Substitutions in a minibinder designed against an Oscillospiraceae GNAT family acetyltransferase

The starting design was an 88-residue helical minibinder that lay against a GNAT family acetyltransferase from Oscillospiraceae, mainly through its third and fourth helices and the loop between them. All structures and changes in binding described here were computed, and none was measured.

Target sequence: MQIEALTPARAGDFFGFFEGAAFCDHPDWAACYCLEGYLDREENRALYRVGQRARRLRAAKMIEEGAMHGYLAYAGGRAVGWCNAGPRGDYRRLSIYEGLIKSEDEGQNIWSAVCFCIAPPFRSQGVATALLRHVCVEAKKRGAQWVEGYPNRGAKDCYEHYHGPKELYLKCGFSADRELEGITVMRRRMEG

Starting binder sequence: MTREEAVALAREILAEFRRTARERGFGSKREAVEFVKRKIRPVRTVEDAEFFQDVMLDEEWSSPLSSRGFGHDVIGQAFKAYLEELRR

Folding the sequences together gives this model.
């Protein structure tokens, strides 16, 4: 299994994944291009008033500009998994979590892993673990002092666990830092 | 309708939507859209429906249990259809 950063050259793999393999058990959910985390309240409402075509165009523009963060996992030359991860400050929806930004974080380079999507046939085979470990390696190379994840405490199934379950983060060396409304903030310090 | 009334109704509808999705699922996106469209019928005017659409999208966006864009997409489609009916 090979993991690669999303680039404009891999846009076709991204769209092929989200429009096919990612939701083969629930095709109706194929409207997700993992945009939600980037949008503030006003952008979100404007984008969803105009339909799926506008969301696809927004995702394409973000990939071309290098603004769509993330990593694709490949098996047999096909994208089978995805993790949206990058600088915390680029994820404007995180503003819904009161207390997420601590004063101690000022000036620090922190990455967030905000979404995992694994094609149904490849679930429970360590793909999410490999993606998160790769994210940590890349974050460290880029000078991040911490990587964070935000397991959803209310989640009851894989549909609701798209932030990654707590056990995934524990397995990858993260610790529970604090509890906020609806999520556990999981953190791993990147060694200098 | 007031913002307070809109928020209360939006939360009620979204809670029922999530419960339905979790317990039995929707057979198709069309069925999910029709579910929401039925629930927004108490909103009677174009002006109130346009306002309520924004409130519902905001409430879905701010929810820790948001649905990876599926809920947003269904909301958008339900309001598009409902607004067309109201404008006739």
């Amino acid at each position: 299994m090979q993991i690669e950063a999303l680039t404009p050259a891999r846009a076709g793999d991204f769209f092929g994944f989200f429009e096919g393999a990612a939701f083969c058990d629930h095709p109706d959910w194929a409207a997700c291009y993992c945009l939600e985390g980037y949008l503030d309240r006003e952008e979100n409402r404007a984008l969803y008033r105009v339909g799926q075509r506008a969301r696809r165009l927004r995702a394409a523009k973000m990939i071309e500009e290098g603004a769509m963060h993330g990593y694709l996992a490949y098996a047999g030359g096909r994208a089978v998994g995805w993790c949206n991860a990058g600088p915390r400050g680029d994820y404007r929806r995180l503003s819904i979590y009161e207390g997420l930004i601590k004063s101690e974080d000022e000036g620090q380079n922190i990455w967030s892993a905000v979404c995992f999507c694994i094609a149904p046939p490849f679930r429970s085979q360590g793909v999410a673990t490999a993606l998160l470990r790769h994210v940590c390696v890349e974050a460290k190379k880029r000078g991040a002092q911490w990587v964070e994840g935000y397991p959803n405490r209310g989640a009851k199934d894989c549909y609701e666990h798209y932030h990654g379950p707590k056990e995934l983060y524990l397995k990858c060396g993260f610790s529970a830092d604090r509890e906020l409304e609806g999520i556990t903030v999981m953190r791993r310090r990147m060694e200098g | 309708m007031t913002r307070e009334e809109a928020v209360a109704l939006a939360r009620e509808i979204l809670a029922e939507f999530r419960r339905t999705a979790r317990e039995r699922g929707f057979g198709s996106k069309r069925e999910a859209v029709e579910f929401v469209k039925r629930k927004i019928r108490p909103v009677r005017t174009v002006e109130d429906a346009e306002f309520f659409q924004d409130v519902m999208l905001d409430e879905e966006w701010s929810s820790p249990l948001s649905s990876r864009g599926f809920g947003h997409d269904v909301i958008g489609q339900a309001f598009k259809a409902y607004l067309e009916e109201l404008r006739r």

The binder's third helix ran along a basic stretch of the target, with Asp54 and Asp58 forming salt bridges to target Arg49 and Arg45, and Trp61 lying among target residues 39 to 44, Arg93 and Ile96. The following loop reached toward target Tyr162, and the fourth helix met target Trp29, Asn44, Tyr48 and Arg55. Each mutant was made from, and compared with, the best design up to that point, called the template.

With histidine in place of Asp54, in the third helix, the predicted result was a large loss of binding. The aspartate had rested against the target's Arg45 and paired with its Arg49, whereas the mutant could not be placed reliably on the target. A bulkier, mostly neutral ring probably could not replace a carboxylate between these arginines. The template was kept.

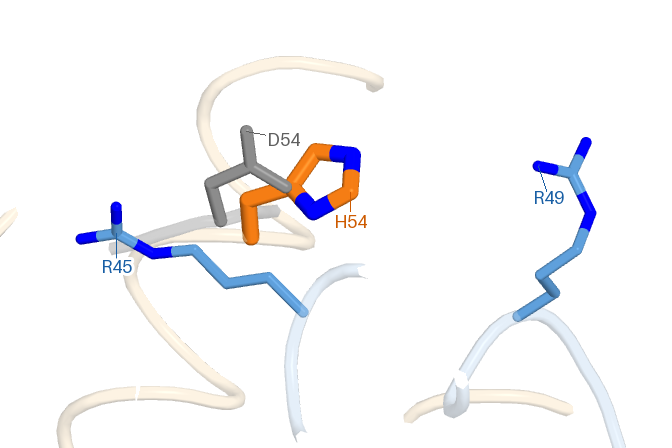
Histidine in place of Asp54 near target Arg45 and Arg49, with the old side chain gray, the new one orange and target residues blue. Throughout, dashed lines are the polar contacts of just the one model drawn; a bond that most other predictions lack is treated as absent in the text.

Carrying leucine in place of His72, in the fourth helix, the modelled complex appeared more stable. Leucine gave up the histidine's hydrogen bond to target Asn44, but still packed against Asn44 and Tyr48 and also reached target Glu36. Binder Ser66 lost its hydrogen bond to Glu36. A nonpolar side chain that fitted beside the tyrosine ring was apparently worth more than these polar contacts, and this mutant became the template.

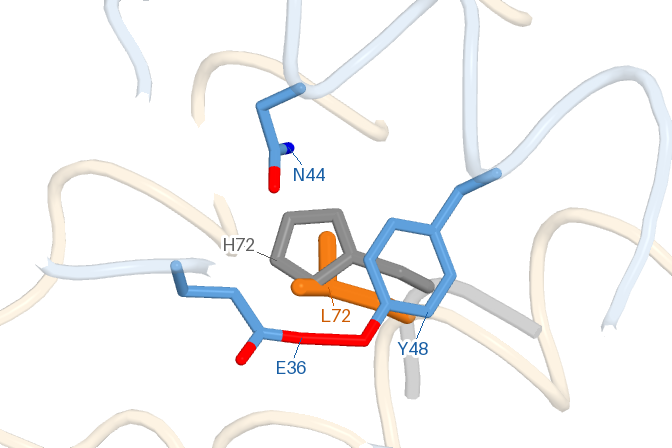
Leucine in place of His72, with target Glu36, Asn44 and Tyr48.

With arginine in place of Gln53, asparagine in place of Gly69 and alanine in place of Leu72, predicted affinity was neither gained nor lost. Arg53, in the third helix, lay against target Arg49, bringing like charges together. Ala72 touched only target Tyr48, while Asn69, in the loop, packed against target Glu36 and Tyr48 and hydrogen-bonded to the latter. The asparagine may have made up for the smaller residue at 72, but the effects could not be separated. The template stood.

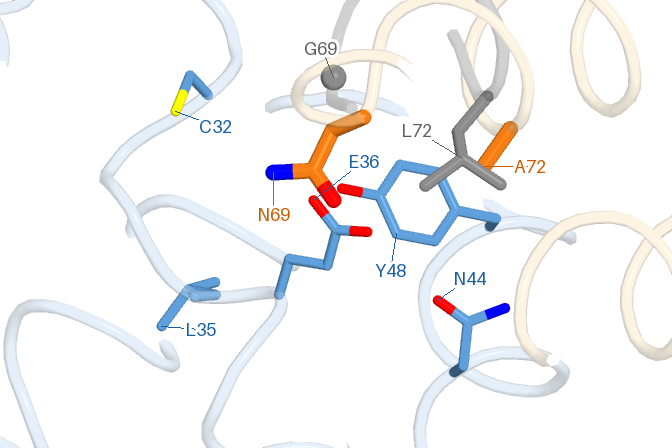
Asparagine in place of Gly69 and alanine in place of Leu72, with target Glu36, Asn44 and Tyr48.

Glutamate in place of Leu65, in the loop, kept computed binding steady. The leucine had touched target Gly154, whereas the glutamate found no lasting partner, and binder Pro64 gained contact with target Glu181. The leucine's contact therefore seemed to contribute little. The substitution was not retained.

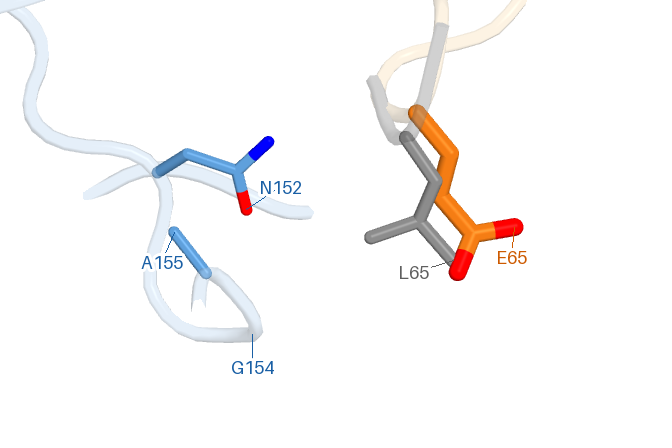
Glutamate in place of Leu65, with target Asn152, Gly154 and Ala155.

Incorporating aspartate in place of Ser62, at the end of the third helix, was not expected to alter affinity. The serine had only grazed the target's Arg93 and Ile96, and the aspartate formed a salt bridge with its Arg41. The new ion pair may have only repaid the cost of drawing charged groups out of water. Serine was kept.

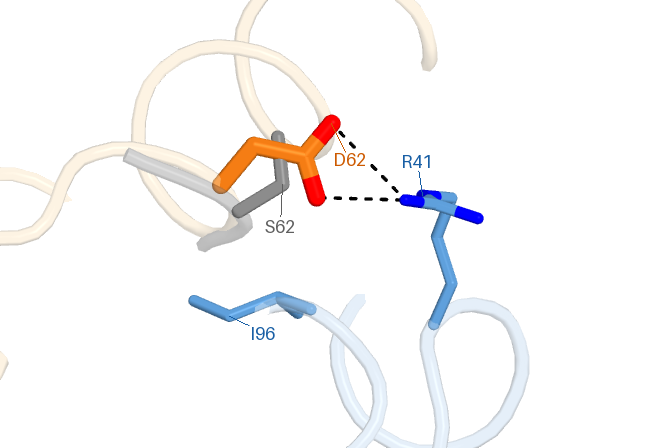
Aspartate in place of Ser62, with target Arg41 and Ile96.

The mutant with threonine in place of Asp54, asparagine in place of Gly69 and alanine in place of Leu72 was predicted to be a much weaker binder. It had no dependable bound position, so no new contacts could be assigned. The changes at 69 and 72 had been tolerated alongside Arg53, which cast suspicion on position 54. Threonine, like histidine, removed the negative charge facing target Arg49. The template was unchanged.

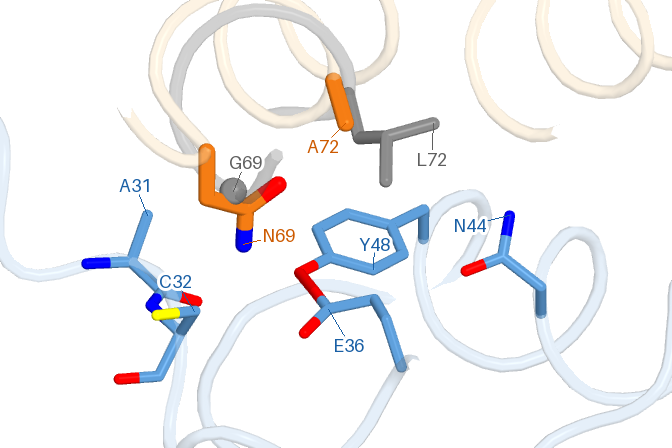
Asparagine in place of Gly69 and alanine in place of Leu72, laid onto the template's pose, with target Glu36, Asn44 and Tyr48.

When the binder took on isoleucine in place of Lys29 and valine in place of Leu72, the model gave a large loss of binding. Ile29, in the second helix, still touched target Asp28 but lacked the lysine's hydrogen bonds to it, as well as its complementary charge. Val72 kept contact with target Tyr48 but did not reach Glu36 or Asn44. Either change could have been responsible, and neither was kept.

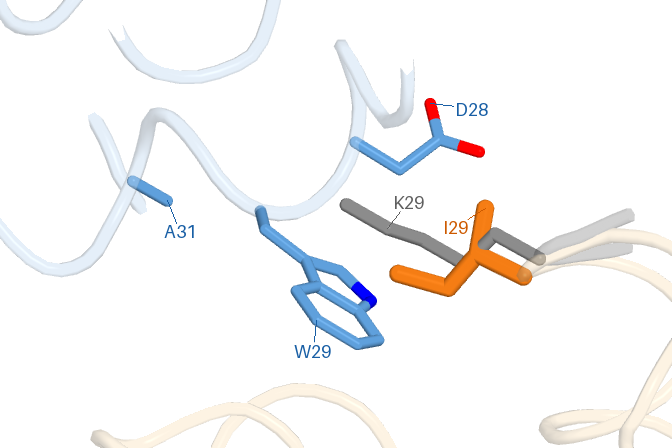
Isoleucine in place of Lys29, with target Asp28, Trp29 and Ala31.

Carrying tyrosine in place of Phe70, in the fourth helix, the predicted complex appeared as stable as the template. Both rings packed against target Trp29, and the added hydroxyl made no hydrogen bond to the target. Binder Leu72 lost contact with target Glu36 at no evident cost. Either aromatic ring seemed to serve, and phenylalanine remained.

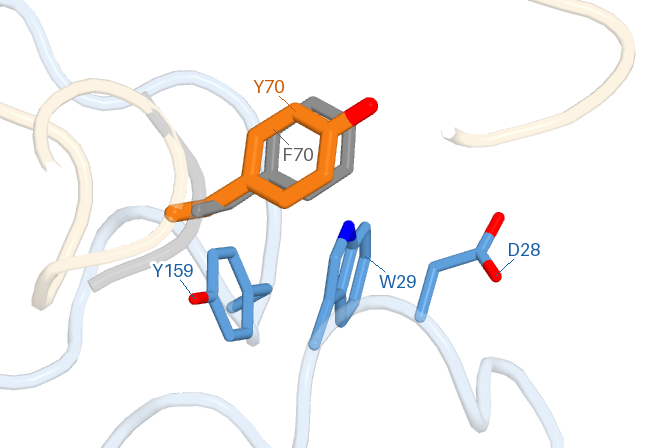
Tyrosine in place of Phe70, with target Asp28, Trp29 and Tyr159.

With lysine in place of Leu65, modelled affinity neither rose nor fell. Like glutamate, lysine lost the contact with target Gly154 and formed no persistent new one. Tolerance of both charges suggested that this side chain could turn toward solvent. The template was retained.

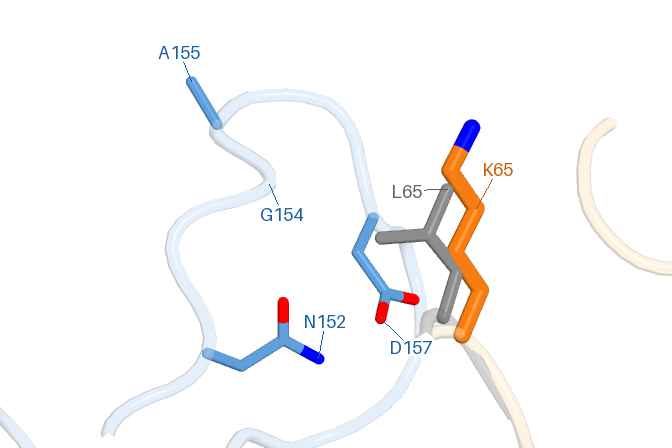
Lysine in place of Leu65, with target Asn152, Gly154, Ala155 and Asp157.

Together, histidine in place of Arg22, methionine in place of Leu57 and tyrosine in place of Leu72 lowered predicted binding. His22, in the first helix, still touched target Lys156 but lost the salt bridge to target Glu160. Met57, in the third helix, extended from target Arg45 to Tyr48, and Tyr72 kept the leucine's contacts while hydrogen-bonding to target Glu36. The lost ion pair or crowding around Tyr48 may have outweighed these additions. The mutant was set aside.

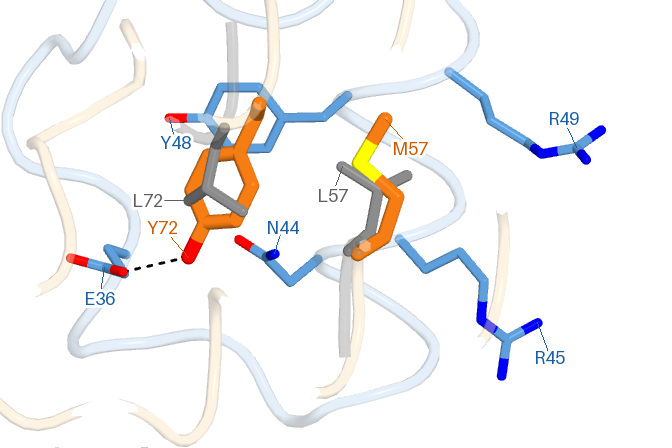
Tyrosine in place of Leu72 and methionine in place of Leu57, with target Glu36, Asn44, Arg45 and Tyr48.

Incorporating leucine in place of Trp61 and valine in place of Arg68 was expected to reduce affinity sharply. Leu61 still met the target's Asn44 and Arg93 but no longer covered its Asp40, Arg41 or Ile96, and binder Ser63 lost its backbone hydrogen bond to Arg93. Val68, in the loop, touched target Tyr162 as the arginine had. Underfilling the broad site at 61 was a plausible cause, although the loss of Arg68 may also have mattered. The template stood.

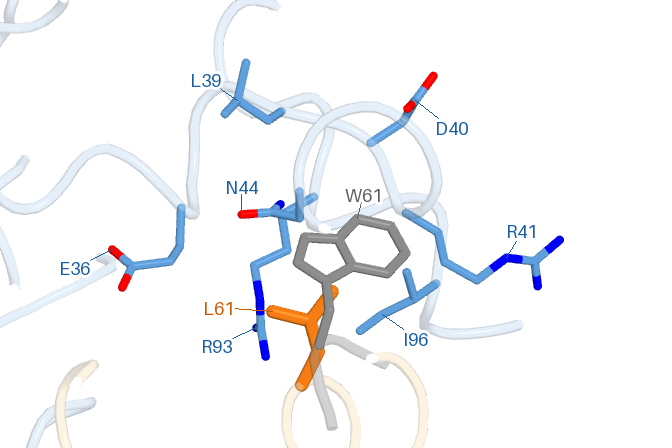
Leucine in place of Trp61, with target Asp40, Arg41, Asn44, Arg93 and Ile96.

The mutant with aspartate in place of Glu50 and tyrosine in place of Trp61, both in the third helix, was computed to be a stronger binder. Glu50 had made no lasting contact, whereas Asp50 formed a salt bridge and a backbone hydrogen bond with target Arg49. Tyr61 preserved the tryptophan's contacts, packed against target Leu39 and hydrogen-bonded to its backbone. Binder Ser66 also regained its bond to target Glu36. The shorter acid and the hydroxyl-bearing ring may each have helped, and both entered the template.

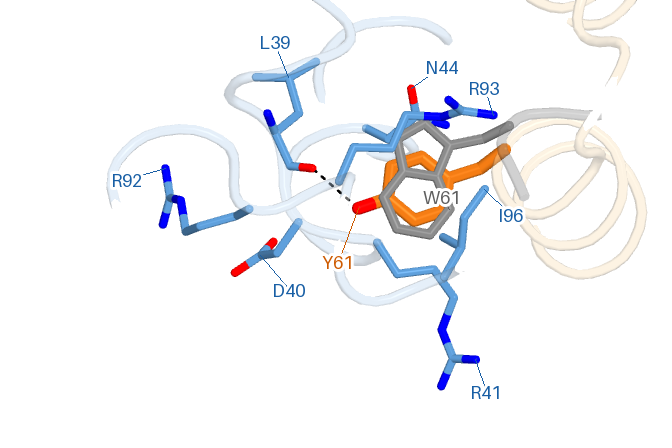
Tyrosine in place of Trp61, with target Leu39, Asp40, Arg41, Asn44, Arg93 and Ile96.

With tyrosine in place of Leu57, the predicted result was a large loss of binding. The leucine had rested on target Arg45. The tyrosine also reached target Tyr48 and Arg49 and hydrogen-bonded to the Tyr48 backbone. However, binder Ser66 lost its hydrogen bonds to target Glu36 and Tyr162, Leu72 left target Asn44, and the loop formed other contacts. The large ring probably pushed the neighbouring interface out of position. Leucine was kept.

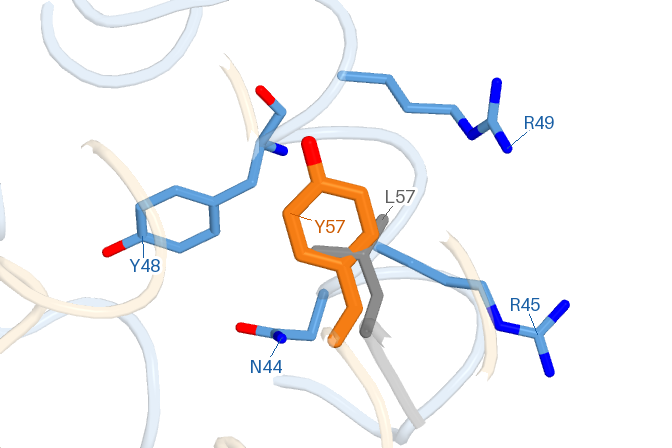
Tyrosine in place of Leu57, with target Asn44, Arg45, Tyr48 and Arg49.

Carrying asparagine in place of Ser63, arginine in place of Lys80 and alanine in place of Glu84, the modelled complex appeared more stable. In the fourth helix, Lys80 had lacked a regular partner, but Arg80 hydrogen-bonded to the backbone of target Tyr48, Arg49 and Val50 and packed against the last two. Asn63, in the loop, kept the backbone bond to target Arg93, and neither residue at 84 engaged the target. A guanidinium group is well suited to capping carbonyls at the end of a helix, making Arg80 the likeliest contributor, although it was not tested alone. All three substitutions were carried forward.

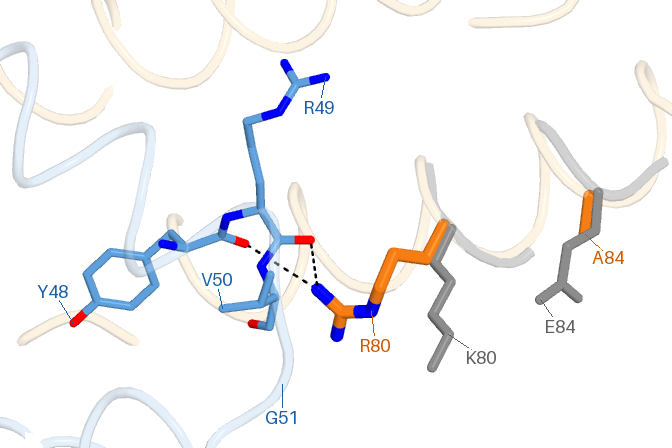
Arginine in place of Lys80 and alanine in place of Glu84, with target Tyr48, Arg49, Val50 and Gly51.

With glutamine in place of Glu60, isoleucine in place of Gly69 and glutamate in place of Asp73, much of the predicted affinity was lost. Position 60, in the third helix, stayed clear of the target. Ile69 pressed against target Cys32 and Glu36, which the glycine had scarcely approached, and binder Ser66 lost its bond to Glu36. Glu73, in the fourth helix, kept the salt bridge to target Arg55 but shifted its packing from target Tyr48 to Ala31. The branched isoleucine may have distorted the loop, but its role was not isolated. The template was kept.

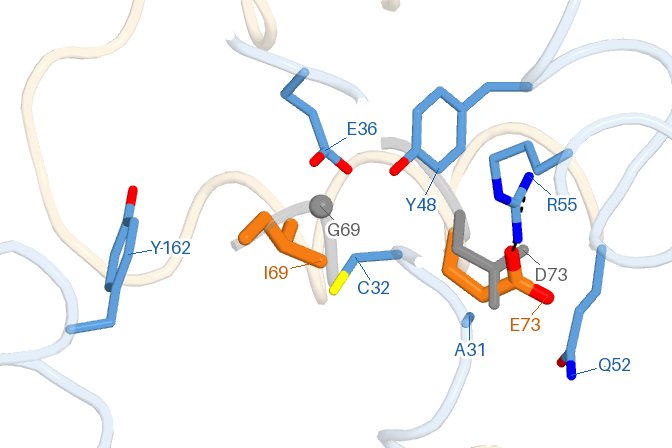
Glutamate in place of Asp73 and isoleucine in place of Gly69, with target Ala31, Cys32, Glu36, Tyr48 and Arg55.

The best design overall thus carried Asp50, Tyr61, Asn63, Leu72, Arg80 and Ala84. It was predicted to bind far better than the starting design, with a confidently modelled interface.

Final binder sequence: MTREEAVALAREILAEFRRTARERGFGSKREAVEFVKRKIRPVRTVEDADFFQDVMLDEEYSNPLSSRGFGLDVIGQAFRAYLAELRR

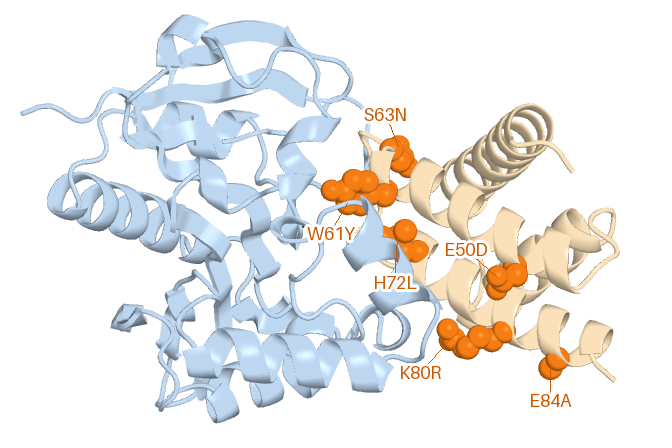
The final complex, with the target pale blue, the binder pale orange and side chains that differ from the start as orange spheres.

Overall, the predictions favored a binder that met the target's Arg45 and Arg49 with aspartates at 50, 54 and 58, with the clearest evidence at 54. They favored an aromatic residue at 61 to span the site from target Leu39 to Ile96, leucine at 57 and 72 around target Tyr48, and arginine at 80 to bind the backbone of target residues 48 to 50. The best design also kept Lys29 against target Asp28, an aromatic ring at 70 against target Trp29, Asp73 paired with target Arg55, and Ser66 and Arg68 against target Tyr162. Position 65 accepted either charge, and an added salt bridge at 62 brought no predicted gain. The predictions argued against removing the charge at 54 or placing a large ring at 57 and, less certainly because other substitutions accompanied them, against leucine at 61, isoleucine at 29 or 69, and valine or tyrosine at 72.